How a nanobody might hold a greasy, lysine-edged site on a SnoaL-like domain

The target was a SnoaL-like domain-containing protein from Sordariomycetes, and the binder was a nanobody, a single antibody domain. The site posed a mixed chemical problem. Its strands and helices offered leucine, isoleucine, methionine and alanine, which favor a greasy partner, while lysines stood around them, with a glutamate and a tyrosine also in reach. A binder had to bury oil without stranding charge. Nothing in this story came from the bench: the structures and the binding outcomes alike were computed predictions.

Target sequence: MDGSYSVQCPQDQSVHPDIVSFLQSFYSVSDTPGETEKYVDMFTEDATFVLASKKAAGHSEITTLRQGMWEAVASRKHQLFQIFPFGKGSDEVMLYGTVALQLKNGGSAEIDWAARAELVRSAAGGNYRFKYYQVYLDTGAAAAYKK

Starting binder sequence: QVQLQESGGGLVAAGGSLRLSCAASGNSISGYLMGWYRQAPGKERELVASIFVDGDTIYADSVKGRFTISRDNAKNTVYLAMASLKPEDTAVYYCAAKPEEGRLLFILIGNPFDYWGQGTQVTVSS

Here is the predicted structure of the unmutated complex.
């Protein structure tokens, strides 16, 4: 009944359920104010995070990028649509969705995004983490922002 | 390549008005996202107002309706008109600039401003 972060997966089970659970957890943490240590720990220590034109490498830079995400934003909520694996059983996936933002100035925005993720886990049955996470979105989309 | 110099700060009684100016040199601001930030003692620097190349603006809730950011590209200058000032508005005010890369990127990742002025003190007495 928790419809938060529901996502459509291929019916042929080509995406591991633990990857789906990891991604759902990631966006839940992403949308929670604070939680910076938990957020950053979802990336490997040598991970690359790219948000549009901005690149962060490693936990220190990802921490800084995460903190900046809340400078103008009062609240945010991702919606996930579909996940596409790079072949059956791959630890590389793409997914897309939206994010709704409420701004501290009283405005709002809704943004379409797509992402590519390369995931790793330390052992069979271990937790997934991002090795690479890149978000594609149109920073010039004027209709996304409402005052 | 852009140098910014703020002016117009000072001491003012509560309820009063001030106009801050930010003179730019070294390059035209016509392609730049411009902003005013402030930092009160013991607090983090916070966004006050931003103005985009197309003239659209964003204001902090705490100043909306009281402050107005404007730009004059011919004079290479950005202004912050401050009315109905409160003691809580006491801070050093900084002008900031970056080449405009899209409004959504600014919203998504916060302050990426490349160029900053030295700051001007605004003190509002009770």
């Amino acid at each position: 009944m928790d419809g938060s972060y529901s996502v459509q997966c291929p019916q042929d089970q080509s995406v591991h359920p633990d990857i789906v659970s990891f991604l759902q957890s990631f966006y839940s943490v992403s949308d929670t104010p604070g939680e910076t240590e938990k957020y950053v720990d979802m990336f490997t220590e040598d991970a690359t995070f790219v948000l549009a034109s901005k690149k962060a490498a490693g936990h220190s830079e990802i921490t800084t990028l995460r903190q900046g995400m809340w400078e103008a934003v009062a609240s945010r909520k991702h919606q996930l649509f579909q996940i596409f694996p790079f072949g059956k059983g791959s630890d590389e996936v793409m997914l897309y969705g939206t994010v709704a933002l409420q701004l501290k100035n009283g405005g709002s925005a809704e943004i379409d995004w797509a992402a590519r993720a390369e995931l790793v886990r330390s052992a069979a049955g271990g937790n997934y983490r991002f090795k690479y996470y890149q978000v594609y979105l149109d920073t010039g989309a004027a209709a996304a922002y409402k005052k | 390549q852009v140098q910014l110099q703020e002016s117009g700060g000072g001491l003012v009684a509560a309820g009063g008005s001030l106009r801050l100016s930010c003179a730019a040199s070294g390059n035209s601001i016509s392609g730049y996202l411009m902003g005013w930030y402030r930092q009160a003692p013991g607090k983090e620097r916070e966004l006050v107002a931003s103005i985009f190349v197309d003239g659209d603006t964003i204001y902090a809730d705490s100043v909306k309706g009281r402050f107005t950011i404007s730009r004059d590209n011919a004079k290479n200058t950005v202004y912050l008109a401050m009315a109905s000032l409160k003691p809580e508005d006491t801070a050093v005010y900084y002008c900031a600039a970056k080449p405009e890369e899209g409004r959504l990127l600014f919203i998504l990742i916060g302050n990426p401003f490349d160029y900053w002025g030295q700051g001007t003190q605004v003190t509002v007495s009770s």

Residues are numbered sequentially along each chain. In the starting model, the binder's long CDR3 loop did most of the greasy work: Leu104, Leu105, Ile107, Leu108 and Ile109 lay against target residues including Leu51, Leu103, Ile111 and Tyr145. CDR2 worked the edge, where binder Asp56 formed a salt bridge with target Lys147 and binder Ile58 packed against target Asn105 and Tyr145. This was the first template.

The first mutant carried two mutations, I58V in CDR2 and I107P in CDR3. On the binder, the pair put predicted binding down against the template. Ile58 had packed on target Asn105 and Tyr145, and Ile107 on target Leu103 and Tyr145. In the mutant, neither new side chain could be placed reliably, so its contacts could not be read. Proline restricts a backbone, which may have disturbed the loop, but the two mutations came together and neither could be blamed alone. The template stayed as it was.

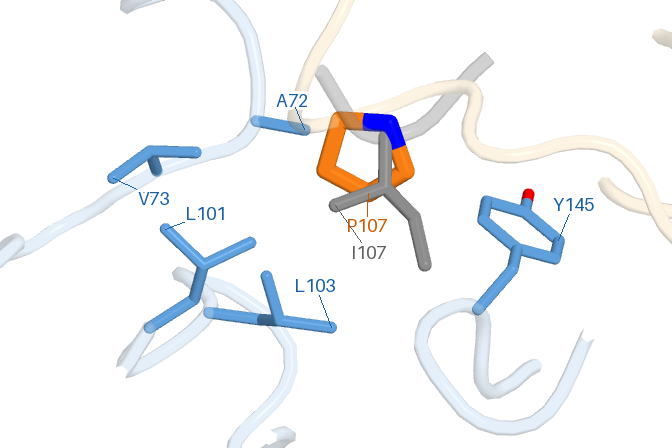
Close-up of I107P, with the old side chain gray, the new one orange, and target residues Ala72, Val73, Leu101, Leu103 and Tyr145 blue. The close-ups each come from a single predicted structure, whose polar contacts are dashed; the text counts only contacts that most of the models share.

Next the binder was changed by L105F, in CDR3. What followed for predicted binding was no net effect. Leu105 had packed on target Lys54 and Thr139; the larger, aromatic Phe105 kept Thr139 but let go of Lys54. Elsewhere, binder Asp56 gained a hydrogen bond to target Tyr145, while Leu104 lost its packing on Ala144 and Gly110 lost a backbone hydrogen bond with Gly68. These gains and losses may roughly have cancelled. The template was kept.

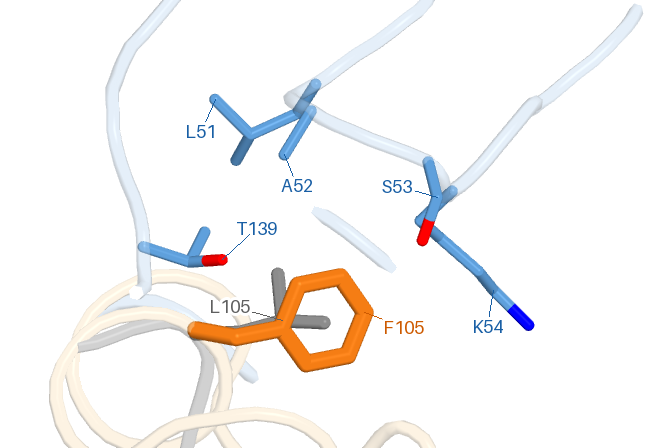
Close-up of L105F with target residues Leu51, Ala52, Ser53, Lys54 and Thr139.

The following mutant had I58F, in CDR2. The mutation probably improved binding, by the prediction, and it was carried forward. Ile58 had packed on target Asn105 and Tyr145. Phe58 held on to Asn105 and exchanged Tyr145 for Ala72, although binder Leu104 lost its contact with Ala144. A plausible reading is that the larger ring reached greasy surface at Ala72 that isoleucine had not covered in this pose.

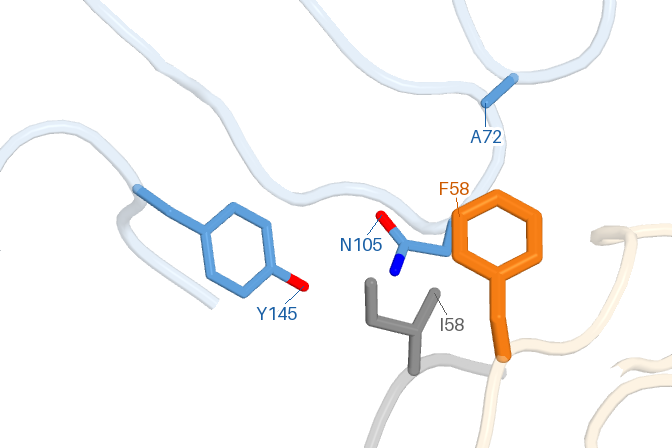
Close-up of I58F with target residues Ala72, Asn105 and Tyr145.

On that new template came I109V, in CDR3. For this binder, the mutation was predicted to be binding-neutral. Ile109 had packed on target Leu51, Lys54 and Leu65, and Val109 packed on the same three. Leu104 lost its contact with target Ile111. Valine is smaller but just as nonpolar, which probably explains why so little changed. The template stayed with isoleucine.

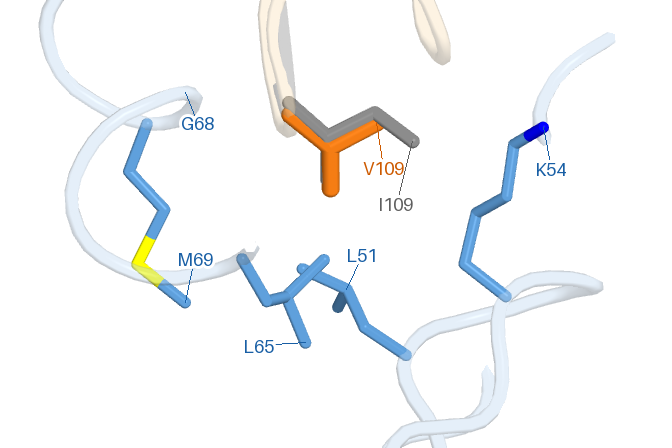
Close-up of I109V with target residues Leu51, Lys54, Leu65, Gly68 and Met69.

Then K98A, at the base of CDR3. On the binder, this mutation put predicted binding up by a large margin, and it joined the template. Lys98 had sat close to target Lys54, positive facing positive. Ala98 made no steady contact with the target at all. The likely benefit was the removal of that repulsion. The surroundings also shifted: binder Asp56 now hydrogen-bonded to Tyr145 and packed on Lys147, and the backbone of Thr57 hydrogen-bonded to Asn105. Against that, binder Tyr37 lost a hydrogen bond to Glu71, and Leu104 and Leu105 each gave up a contact.

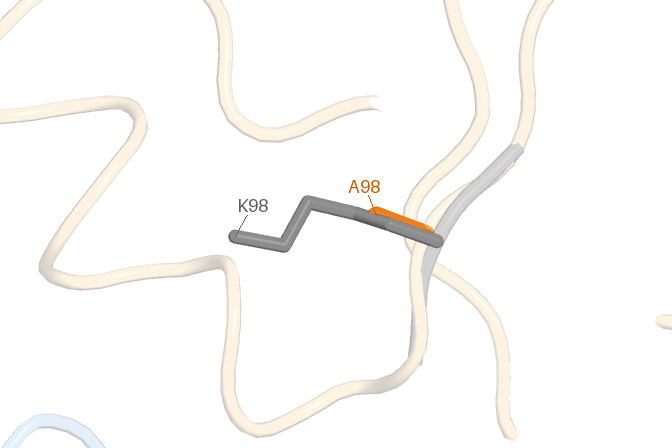
Close-up of K98A, the old binder laid onto the new pose, with no target residue close enough to be drawn.

The next mutant changed the binder by F52D in CDR2 and I107L in CDR3. What followed was a large predicted impairment of binding. Phe52 had packed on target Tyr145; Asp52 touched nothing steadily. Ile107 had packed on Leu103 and Tyr145; Leu107 kept only Leu103. Binder Asp114 gained a salt bridge with target Lys54, evidently not enough to compensate. Replacing an aromatic ring with a charge beside Tyr145 may have hurt, but the pair could not be separated. The template was unchanged.

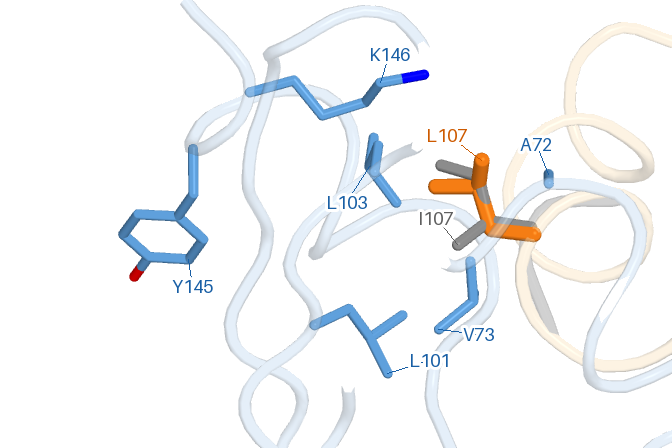
Close-up of I107L with target residues Ala72, Val73, Leu101, Leu103, Tyr145 and Lys146.

Back in CDR2, a mutant tested F58M. The mutation probably impaired binding, and the predicted drop was large. In the current template, Phe58 packed on target Ala72, Leu103 and Asn105. Met58 kept only Asn105, and the neighboring Thr57 lost its backbone hydrogen bond to that same residue. Methionine is nonpolar too, so greasiness alone did not seem to suffice; its slim, flexible chain probably covered the surface less well. Phe58 remained in the template.

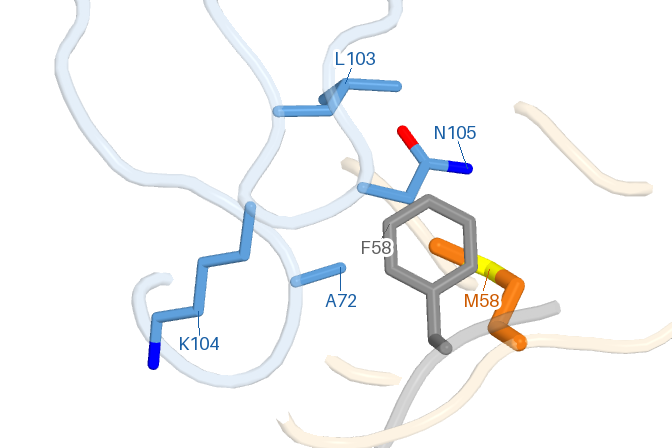
Close-up of F58M with target residues Ala72, Leu103, Lys104 and Asn105.

Position 107 was then tested alone, with I107V in CDR3. For this binder, the mutation was predicted to hinder binding. Ile107 packed on target Leu103 and Tyr145, and Val107 still touched both. Leu104 even gained a contact with Ile111, while Asp56 lost its hydrogen bond to Tyr145. Valine is one carbon smaller, so it may have filled the space less fully. The template kept isoleucine.

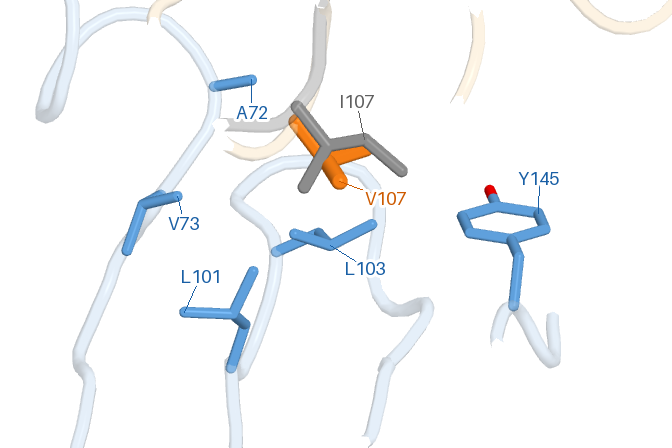
Close-up of I107V with target residues Ala72, Val73, Leu101, Leu103 and Tyr145.

Near the end of CDR3, the next mutant carried N111S. On the binder, it put predicted binding far down, so the template did not move. Asn111 had only brushed target Lys54, whereas the backbone of Ser111 hydrogen-bonded to target Glu71. Binder Glu101 also gained a salt bridge with Lys54. But at the other edge, Asp56 lost both its contacts, with Tyr145 and Lys147, and Thr57 lost its backbone hydrogen bond to Asn105. The local contacts did not explain the size of the fall.

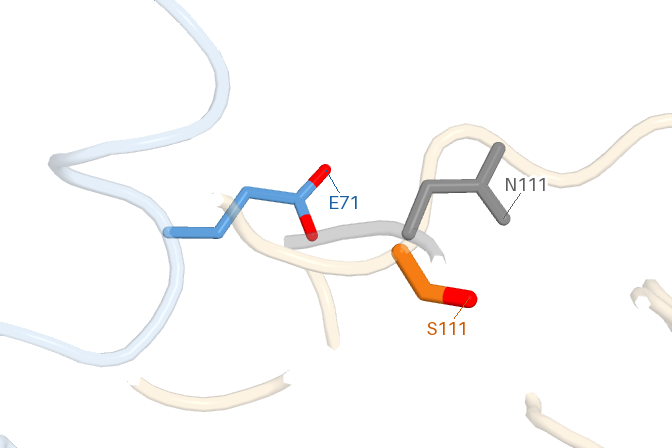
Close-up of N111S with target residue Glu71.

The binder was next changed by D56G, in CDR2. What followed was again a large predicted impairment. Asp56 had hydrogen-bonded to target Tyr145 and packed on Lys147; Gly56, having no side chain, did neither. Thr57 beside it lost its backbone hydrogen bond to Asn105. New contacts appeared in CDR3, including a hydrogen bond from Glu101 to target Ser53, but they did not make up the difference. The loss of a polar, negatively charged group beside a tyrosine and a lysine was the likely reason. Asp56 stayed.

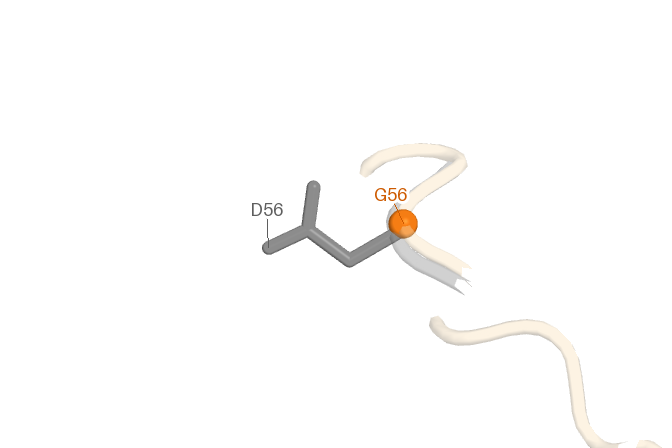
Close-up of D56G, the old binder laid onto the new pose, with no target residue close enough to be drawn.

After that came P112H, late in CDR3. The mutation probably impaired binding, once more by a large predicted margin. Pro112 had barely met target Lys54, and His112 made only slight contact with Lys54 and Leu65. Glu101 gained a salt bridge with Lys54, and Leu47 and Leu105 each gained packing, yet the hydrogen bonds of Asp56 to Tyr145 and of Thr57 to Asn105 disappeared. The direct contacts gave no clear cause. The template kept proline.

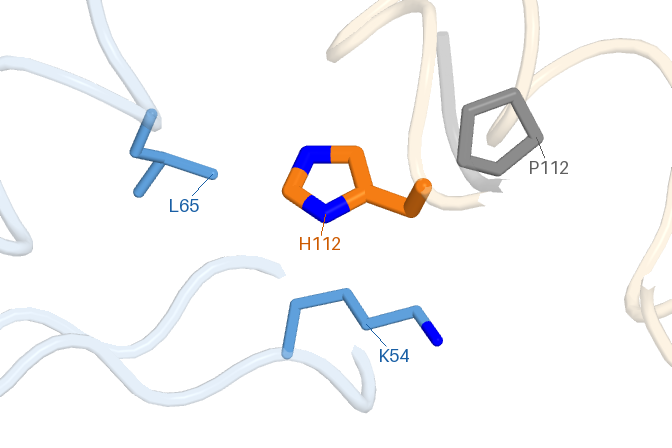
Close-up of P112H, the old binder laid onto the new pose, with target residues Lys54 and Leu65.

Another CDR3 mutant had R103G. For this binder, the mutation was predicted to hinder binding. Arg103 had packed on target Tyr145; Gly103 had no side chain to do so and made no steady contact. Leu104 picked up packing on Ile111, which did not offset the change. Losing the long arginine chain against the tyrosine ring probably mattered. The template was retained.

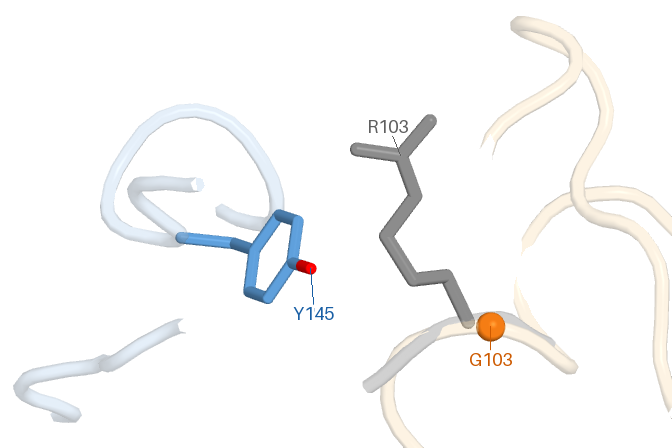
Close-up of R103G with target residue Tyr145.

The CDR2 aromatic was then tested by itself, with F52Y. On the binder, this put predicted binding far down. Phe52 had packed on target Tyr145, but Tyr52 held no steady contact. Asp56 and Thr57 lost their hydrogen bonds as well, while Leu104 and Leu105 gained packing. The two side chains differ by a single hydroxyl, so the added polarity may have been unwelcome there. Phe52 stayed in the template.

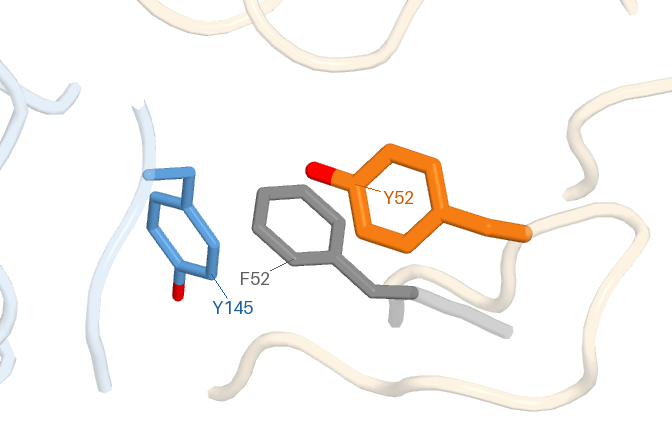
Close-up of F52Y with target residue Tyr145.

Two residues along in CDR2, the next mutant carried D54E. The mutation probably improved binding, by the prediction, and it entered the template. Asp54 had only grazed target Tyr145, and Glu54 did the same. The charge was unchanged and the side chain one carbon longer. Thr57 actually lost its backbone hydrogen bond to Asn105, so the listed contacts did not explain the gain.

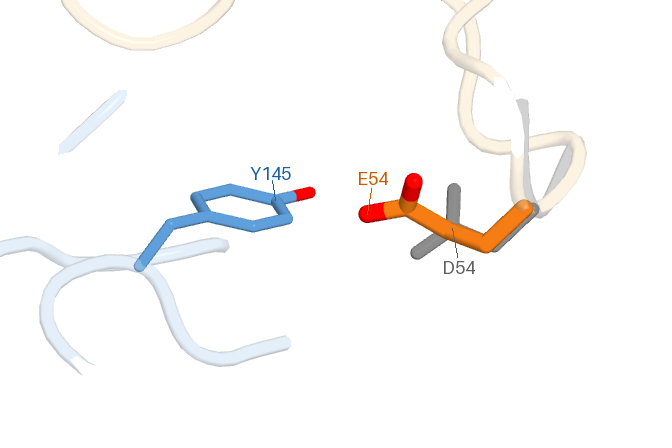
Close-up of D54E with target residue Tyr145.

The reverse kind of change followed in CDR3, with E101D. For binding, the predicted consequence was a large impairment. Glu101 had lightly touched target Thr139 and Gly140; Asp101, with the same charge on a shorter chain, reached neither steadily. Farther off, Phe52 lost its packing on Tyr145, Asp56 its hydrogen bond to Tyr145, and Phe58 its contact with Leu103. The shorter reach may have contributed. Glu101 was kept.

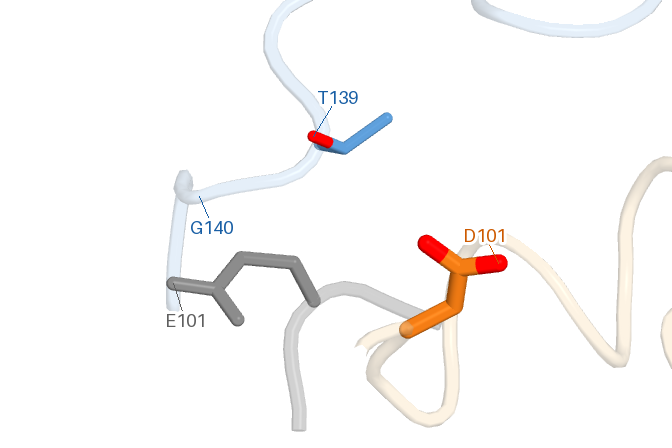
Close-up of E101D with target residues Thr139 and Gly140.

The next mutant combined F58I in CDR2 with I109V in CDR3. For this binder, the pair was predicted to help binding, and both mutations were carried forward. Phe58 had packed on target Ala72, Leu103 and Asn105; Ile58 kept Ala72 and Asn105. Val109 kept Leu51 and Leu65 and exchanged Lys54 for Met69, a greasier neighbor. Hydrogen bonds also appeared from Tyr37 to Glu71, from the Thr57 backbone to Asn105, and from Lys64 to the backbone of Lys104. I109V had been neutral in an earlier template, but the gain here could not be assigned to either mutation.

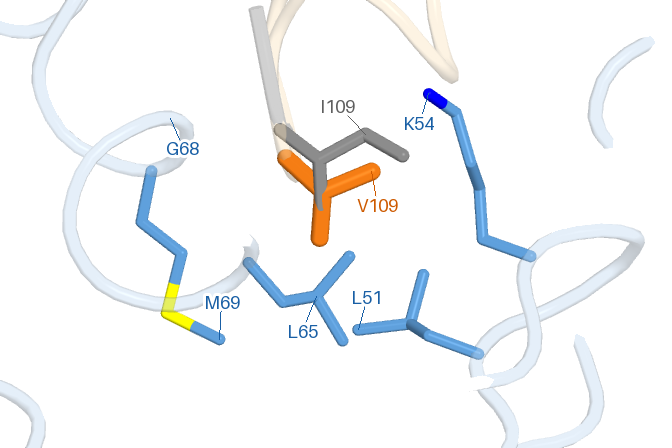
Close-up of I109V with target residues Leu51, Lys54, Leu65, Gly68 and Met69.

Then came L104I, in the middle of CDR3. On the binder, it put predicted binding far down, and the template was left alone. Leu104 had packed on target Thr139, Ala141 and Ala144. Ile104 packed instead on Gly140 and Ala142 and formed a backbone hydrogen bond with Thr139, as the whole pose shifted. Phe52 and Arg103 both lost their packing on Tyr145. The two side chains are equally greasy, so the difference in shape was the likelier cause.

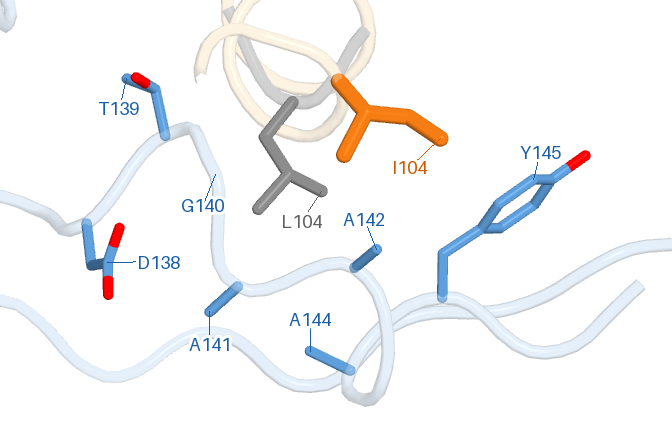
Close-up of L104I with target residues Asp138, Thr139, Gly140, Ala141, Ala142, Ala144 and Tyr145.

The overall best was therefore the template that carried K98A, D54E and I109V relative to the start, with position 58 back at isoleucine. Its binding was predicted to be far better than that of the starting design, in a confidently modelled pose.

Final binder sequence: QVQLQESGGGLVAAGGSLRLSCAASGNSISGYLMGWYRQAPGKERELVASIFVEGDTIYADSVKGRFTISRDNAKNTVYLAMASLKPEDTAVYYCAAAPEEGRLLFILVGNPFDYWGQGTQVTVSS

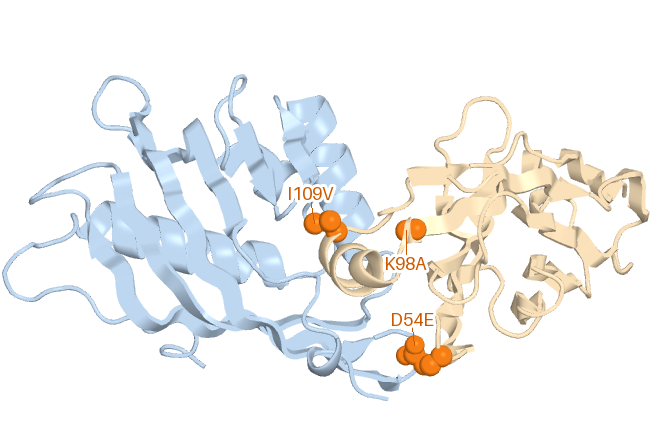
The whole final complex, target pale blue and binder pale orange, with the side chains that differ from the start as orange spheres.

What did this target want, then? The predictions favored a greasy CDR3 whose shapes fit closely. Leucine was preferred to isoleucine at 104, and isoleucine to valine at 107, where proline and leucine also appeared in losing pairs. Position 109 accepted isoleucine or valine, and 105 leucine or phenylalanine.

Around target Tyr145, they favored Phe52 without an added hydroxyl, Asp56 for its hydrogen bond, and Arg103 rather than glycine. At 58, phenylalanine and isoleucine both appeared in improved designs, each touching Ala72; methionine lost that contact and fared much worse.

Near target Lys54, the predictions favored avoiding a lysine at 98, yet new salt bridges to Lys54 did not rescue the mutants that gained them. Glutamate was preferred to aspartate at both 54 and 101, though the contacts left the first unexplained. Asn111 and Pro112 were also best left alone, for reasons the contacts did not reveal. Whether any of these designs truly binds remains unknown.